The target is a tetratricopeptide repeat protein from Rhodospirillales.

Target sequence: MHPGPRRLPPEPWPDPGDDPGDLPAAAAQALRAAGAAWDDEATAERHVRDALALAPGHLAVQIGAYKFFLYRHRLAEALPLAEACLAGALRRTNLPADWRDLRPDQAAFGSFEPAPRLVLFALFACGYLLARLDRQDESREVLMKVAELDPPDRMGARRLLAVLDRGGRDEDGRDEEA

Starting minibinder sequence: MKKKKKRSRKEKIERALELLFLLSMIKIFYELDKYFGGGFFPDPKDFKKMYKKIKKAARKLLKELE

Predicted complex (target, then binder):
């Protein structure tokens, strides 16, 4: 079984004119500085928090901050940022604020359009983080919604669900190649 | 019962979740980086190399969990 080569960047994200222009230059610079200082956790965190102070509601800042905490394995801090990213993505797409009310026909979730994809991404990130924080029932609920919105499983929610189910039934632990 | 020590099955499950999540995230982060003006991720050839390494590690680990 082989995951397809489509894994690498598809068509480019929309033209920079699609609203990223309201990110203050200082916040963008802070995000870049965090990346440049990546090997120094304290310095990188300071830059991330500067970006949050400058543009707390901007999706780029929320995503950058959540990435920082995710990669530092500070998952409890990453989860609220992923939730904020989800809320912002839902607002930008005029979708229901409660992700439980999302339905496949409300947006082009199956396309490569950036806004629906960002919603799926943020929701998927929440599901992953919940699983890592040992909140498995909540994680399954979230990941099942992602799978409902993404039948081809391009995001991979069904793969995560399958792995979670093996952890929950750990005894079958050496299931031979079937 | 659960092993208390070594890279237990639980630790392998958590790592598999992480690797699978990272595969999806690498694609999305690359797209988001471009959407927000660039500069947050390595250039495309490093991105491909990173994706390949993570995919290989994920495949290997999923086999161990079978």

All structures and outcomes here come from computational predictions of the binding interface, and none has been measured.

## Trial 1: F36->Y and F40->I

In this model, F36->Y with F40->I appears to leave the binder better at binding the target. On the binder's first helix, F36 lies against target H58, L59 and A60. Y36 trades L59 for target P20 and L23, and its backbone hydrogen bonds to target R32. In the following loop, I40 keeps the old contacts with target L31 and R32. The tyrosine's wider reach may help, but neither substitution is tested alone. Both carry forward, making this variant the incumbent, the best design so far.

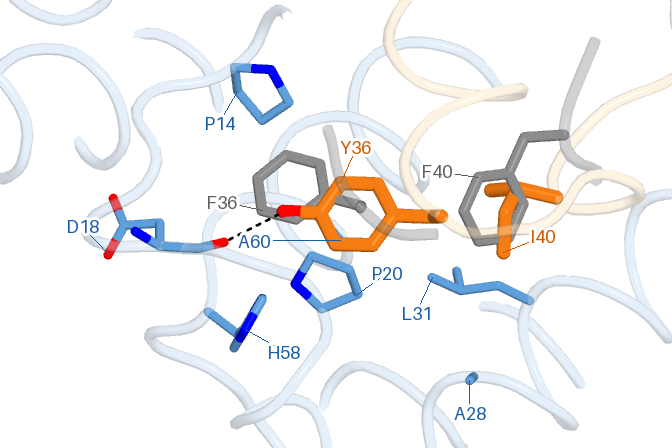
F36->Y and F40->I near target P20, L31, H58 and A60, with old side chains gray, new ones orange and target residues blue. Dashes in these pictures mark polar contacts in a single prediction; the description keeps to bonds found in a majority of the models.

## Trial 2: R9->F

Bottom line on R9->F: improved predicted binding. R9 forms a salt bridge with target D170, whereas F9 rests against target R166, G167 and D170. A neutral ring may suit this patch because it covers the surface without bringing a positive charge near R166. F9 joins the incumbent.

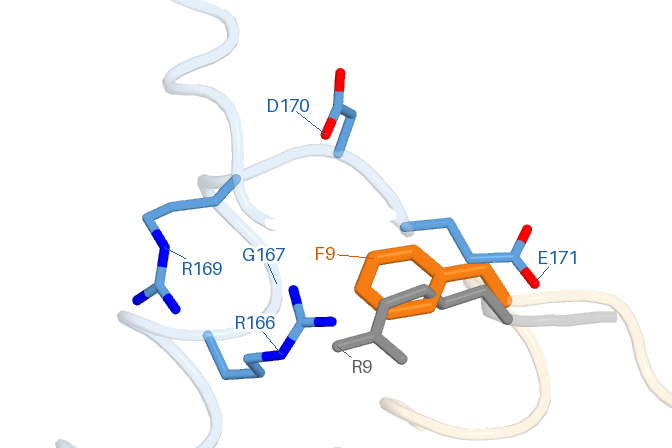
R9->F beside target R166, G167 and D170.

## Trial 3: F9->Y, S24->A and D43->T

Here's the takeaway for F9->Y, S24->A and D43->T: modelled binding deteriorates. Y9 exchanges the ring's packing for a hydrogen bond to the backbone of target R166. A24 still touches target F124 but lacks the hydroxyl that bonds to the backbone of target M155, and T43 gives up a salt bridge with target K67. Any of these losses could contribute, and the incumbent stays.

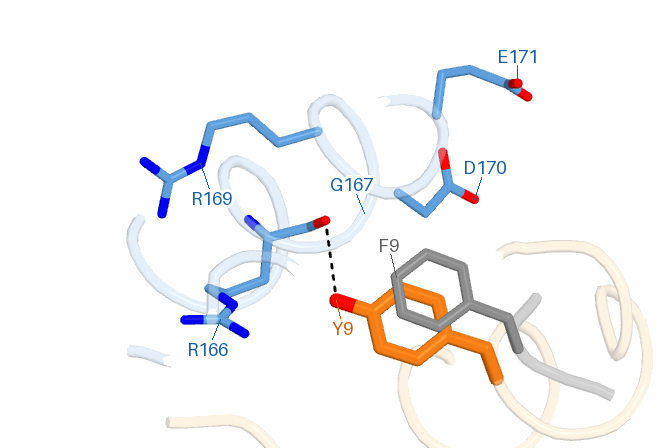
F9->Y beside target R166, G167 and D170.

## Trial 4: F41->G

The F41->G variant's predicted affinity probably stays level with the incumbent's. The loop residue F41 sits against target A60, I63 and G64, while glycine only grazes target Y71. Among other rearrangements, binder D33 gains a salt bridge with target K67, and binder I40 leaves target L31 for A34 and W38. These new contacts may offset the missing ring. The substitution is not kept.

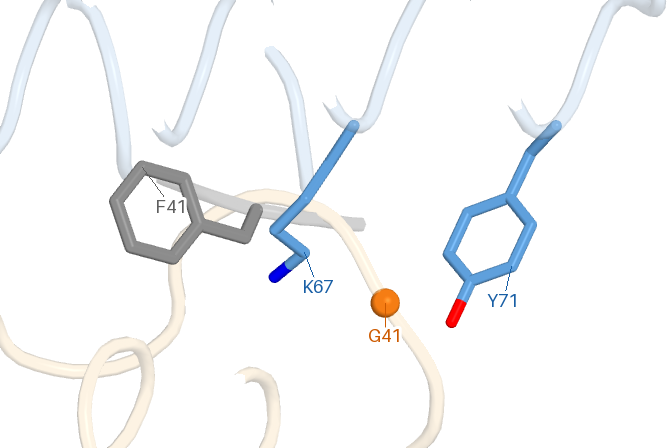
F41->G near target K67 and Y71, with the old binder laid onto the new pose.

## Trial 5: L20->W

In this model, L20->W appears to leave the binder far worse at binding the target. L20, in the first helix, fits against target R159 and L160. Tryptophan keeps R159 but meets target G156 in place of L160. Along the same helix, binder F9, I13 and A16 lose touch with target G167, R166 and V163, respectively, which suggests that the bulky ring keeps this stretch from seating closely. L20 stays.

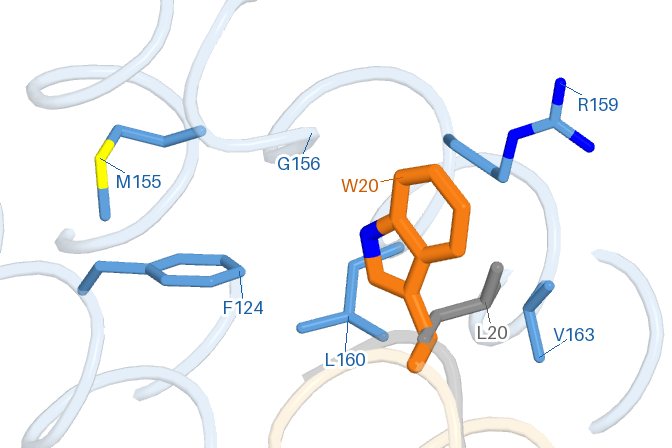
L20->W among target G156, R159, L160 and V163.

## Trial 6: L17->N, L32->N and L65->E

Bottom line on L17->N, L32->N and L65->E: much poorer predicted binding. The variant has no reliable placement on the target, so only the old contacts can be read. Binder L17 nestles among target Y128, L160, V163 and L164, and binder L32 meets target I63 and L118. On the binder's second helix, the L65 backbone hydrogen bonds to target R166. Putting polar groups against nonpolar surfaces is a plausible cost, but this trial cannot say which substitution matters. The incumbent is unchanged.

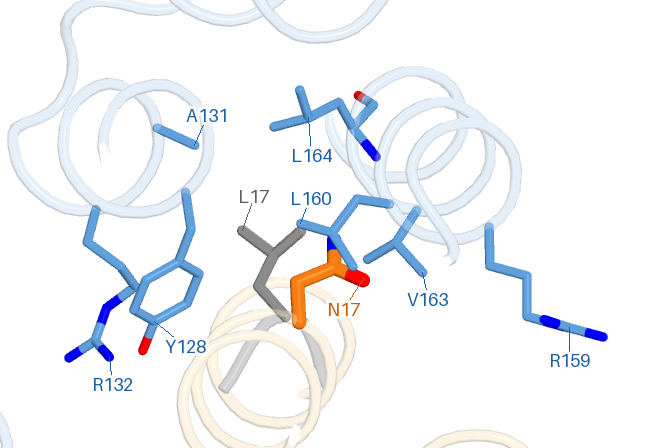
L17->N laid onto the earlier design's pose, near target Y128, L160, V163 and L164.

## Trial 7: M50->E

Here's the takeaway for M50->E: computed binding holds steady. Neither side chain makes lasting contact with the target from this spot on the second helix, which probably explains why the added charge is tolerated. Binder L32 picks up target P16 without evident benefit. The incumbent keeps M50.

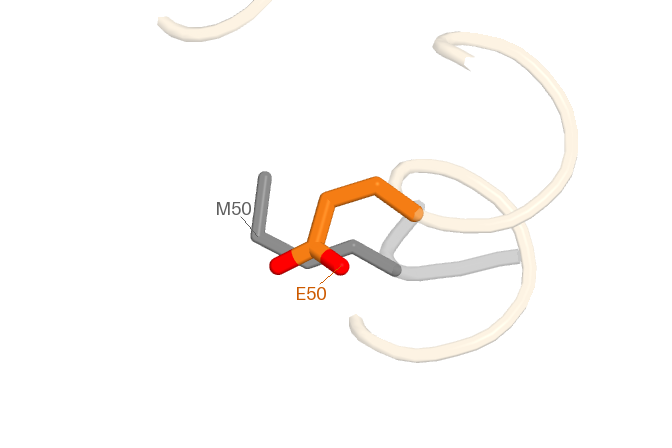
M50->E, with no target residue close enough to draw.

## Trial 8: L22->M

The L22->M variant's modelled affinity probably matches the incumbent's. L22 only brushes target Y71 from the first helix, and methionine finds no consistent partner. There seems to be little to lose in exchanging nonpolar side chains at such a marginal contact. L22 is retained.

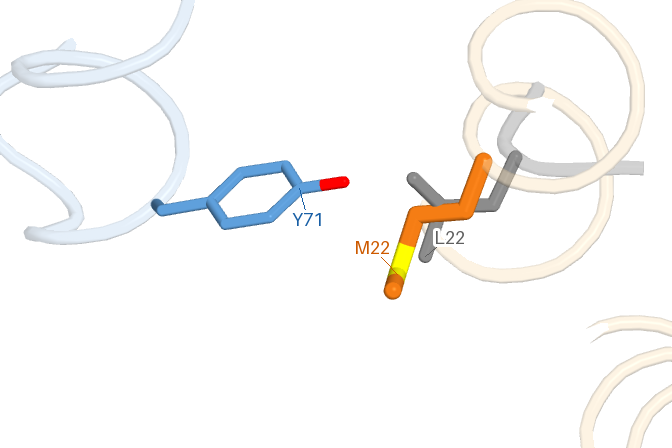
L22->M near target Y71.

## Trial 9: E14->K, F21->H and L32->N

In this model, E14->K, F21->H and L32->N together appear to make the binder better at binding the target. All lie in the first helix. H21 preserves the phenylalanine's contacts with target L70, F124 and Y128, loses A125, and adds a hydrogen bond to target Y66. N32 stays against target I63, leaves L118, and hydrogen bonds to the backbone of target A60. E14 rests on target R132, which K14 hardly reaches.

The pose also shifts: binder D33 forms a salt bridge with target K67, while binder M25 and F29 draw away from target F121. Polar side chains may work at 21 and 32 because each finds a hydrogen bond partner while still packing, although the credit cannot be divided. All three substitutions enter the incumbent.

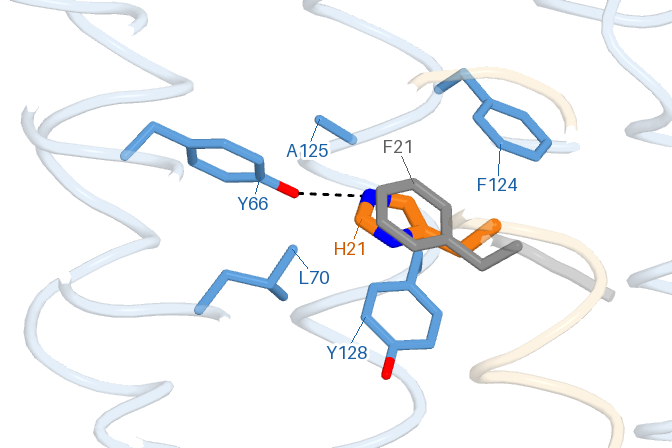
F21->H among target Y66, L70, F124, A125 and Y128.

## Trial 10: E31->D

Bottom line on E31->D: predicted binding is essentially unaffected. E31, in the first helix, touches target P16 but sits near the like charge of target D15. The shorter aspartate has no persistent contact, so lost packing and relieved repulsion may cancel, or both may be minor. E31 stays.

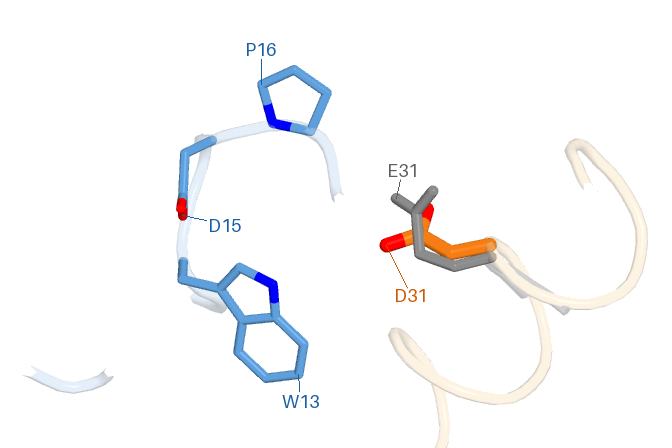
E31->D near target W13, D15 and P16.

## Trial 11: F9->L, L23->A and M25->L

Here's the takeaway for F9->L, L23->A and M25->L: expected binding deteriorates sharply. No dependable bound structure emerges. In the incumbent, F9 covers target R166, G167 and D170, L23 skims target L8, and M25 lightly touches target Y66, F121, F124 and A125. Losing the ring at 9 or adding a branch at 25 could disturb the fit, but the contacts do not settle the cause. None is kept.

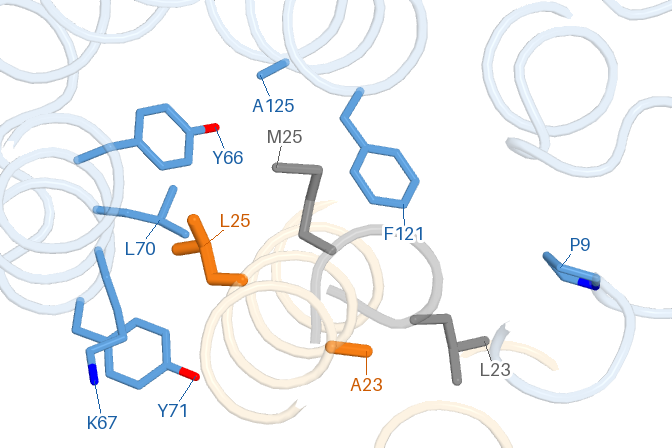
M25->L and L23->A laid onto the earlier design's pose, near target P9, Y66, F121 and A125.

## Trial 12: I13->M, L17->D and S24->M

With I13->M, L17->D and S24->M, predicted affinity probably sinks far below the incumbent's. The variant cannot be placed with confidence. In the incumbent, I13 lies on target V163, R166 and G167, L17 fills the nonpolar patch around target L160, and S24 bonds to the backbone of target M155. Aspartate would bury a charge in that patch, and methionine at 24 would replace a small hydrogen bond donor with bulk. Either could be costly, and I13->M may also contribute. The incumbent stands.

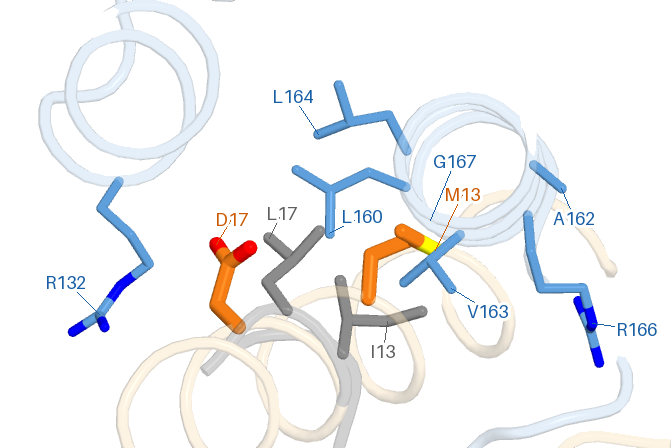
L17->D and I13->M laid onto the earlier design's pose, near target L160, V163, L164 and R166.

## Trial 13: S24->R

In this model, S24->R appears to leave the binder much worse at binding the target. Serine tucks against target F124 and M155 and hydrogen bonds to the latter's backbone. With arginine, the binder takes a different pose, in which R24 touches target V163 and lies near the positive charge of target R166. The original site probably has no room for a long, charged side chain. S24 stays.

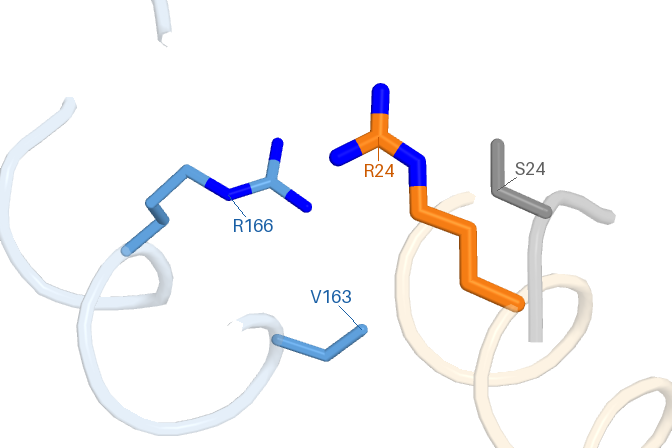
S24->R near target V163 and R166, with the old binder laid onto the new pose.

## Trial 14: L22->I, K27->E and D33->E

Bottom line on L22->I, K27->E and D33->E: far poorer computed binding. The variant's bound position is uncertain. In the incumbent's first helix, L22 meets target Y71, K27 lies on target W13, and D33 pairs with target K67. Reversing the charge at 27 could repel nearby target D15, while the other substitutions could upset packing or salt bridge geometry. These effects cannot be separated, and the incumbent remains.

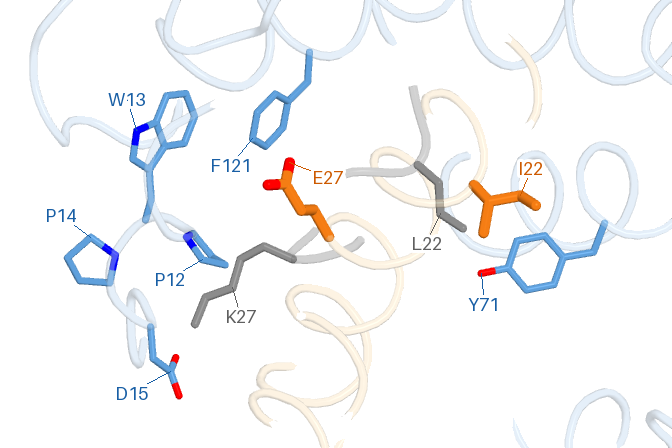
K27->E and L22->I laid onto the earlier design's pose, near target W13, D15 and Y71.

## Trial 15: L17->N

Here's the takeaway for L17->N: predicted binding deteriorates greatly. Leucine's contacts with target Y128, L160, V163 and L164 disappear, asparagine finds no stable replacement, and the binder adopts another pose. This patch apparently needs a hydrophobic partner. L17->N could therefore be enough to explain trial 6, especially as L32->N is also part of the improved variant in trial 9. L17 is retained.

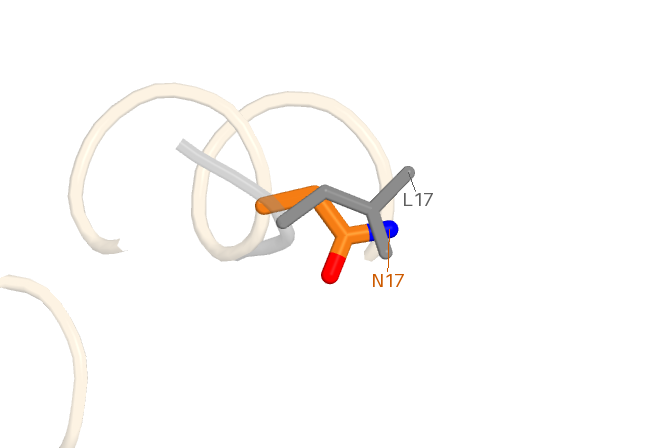
L17->N with the old binder laid onto the new pose and no target residue close enough to draw.

## Trial 16: S8->P, E18->M and K34->P

The modelled affinity of the S8->P, E18->M and K34->P variant probably falls far below the incumbent's. No convincing complex is predicted. Binder S8 is a loop residue with no regular target contact, but E18 and K34 form salt bridges with target R132 and D15, respectively, which their neutral replacements cannot make. Proline at 34 may also distort the first helix, since it lacks a backbone NH. The individual costs are unknown, and none of the substitutions carries forward.

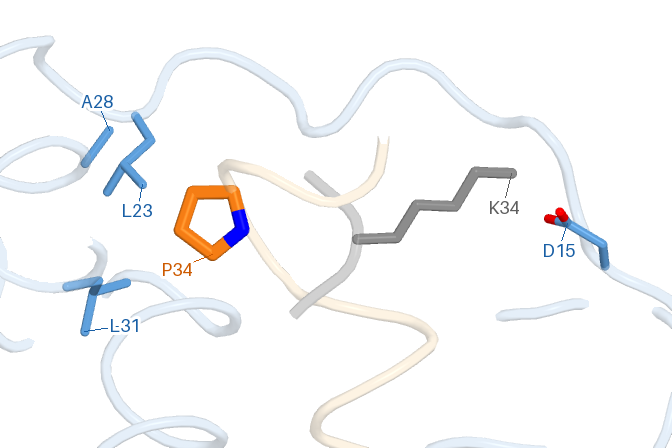
K34->P laid onto the earlier design's pose, with target D15, L23, A28 and L31.

## Trial 17: P42->Q

In this model, P42->Q appears to leave the binder far worse at binding the target. P42 has no sustained target contact and the variant has no trustworthy pose, so contacts do not explain the result. Proline's rigidity may help shape the loop between the binder's helices. The incumbent keeps P42.

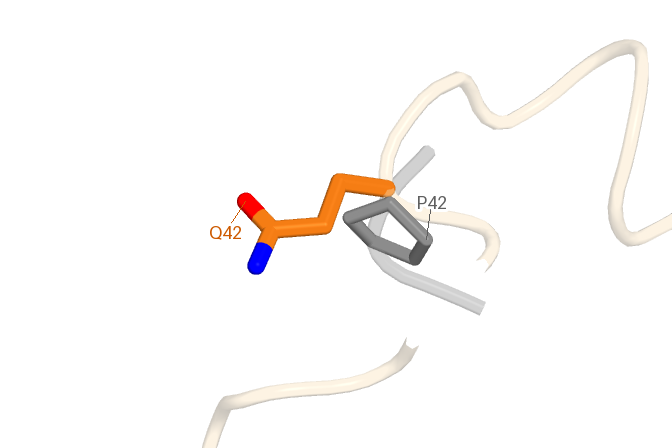
P42->Q laid onto the earlier design's pose, with no target residue close enough to draw.

## What the predictions favor

The best design is the incumbent from trial 9, which is predicted to bind far better than the start and has a confidently modelled interface. It carries R9->F, E14->K, F21->H, L32->N, F36->Y and F40->I.

Final sequence: MKKKKKRSFKEKIKRALELLHLLSMIKIFYENDKYYGGGIFPDPKDFKKMYKKIKKAARKLLKELE

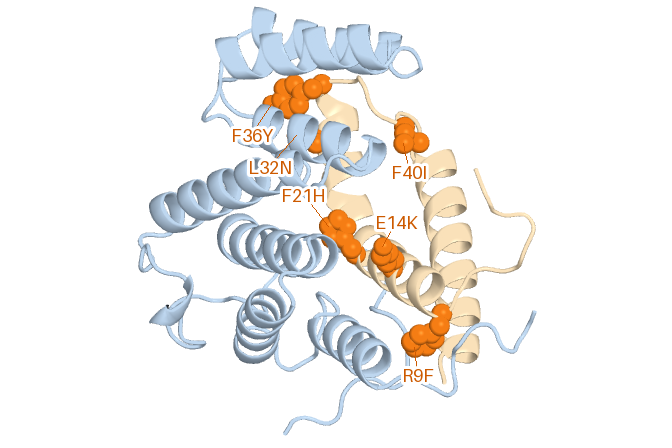
The whole final complex, with the target pale blue, the binder pale orange and side chains that differ from the start as orange spheres.

The predictions favor a binder whose first helix presents a nonpolar face to the target from R159 to G167. Single substitutions support phenylalanine over arginine at binder position 9, a hydrophobic leucine at 17, and leucine over the bulkier tryptophan at 20. Binder I13 and A16 complete this face. At 24, they favor a small side chain such as serine, which can hydrogen bond to the backbone of target M155.

Elsewhere, the favored helix mixes packing with paired polar groups. Binder I28 and F29 meet target I63, and binder Y36 covers target L23, A28, L31 and A60. Binder H21 and N32 hydrogen bond to target Y66 and the A60 backbone, while binder E18, D33 and K34 pair with target R132, K67 and D15. None of these positions is tested alone, so their individual value is less certain.

Binder positions 22, 31, 41 and 50 tolerate the single substitutions tried, with no predicted gain. The predictions argue most clearly against a polar residue at 17, a large ring at 20, a long charged side chain at 24, and replacing the loop proline at 42 with glutamine.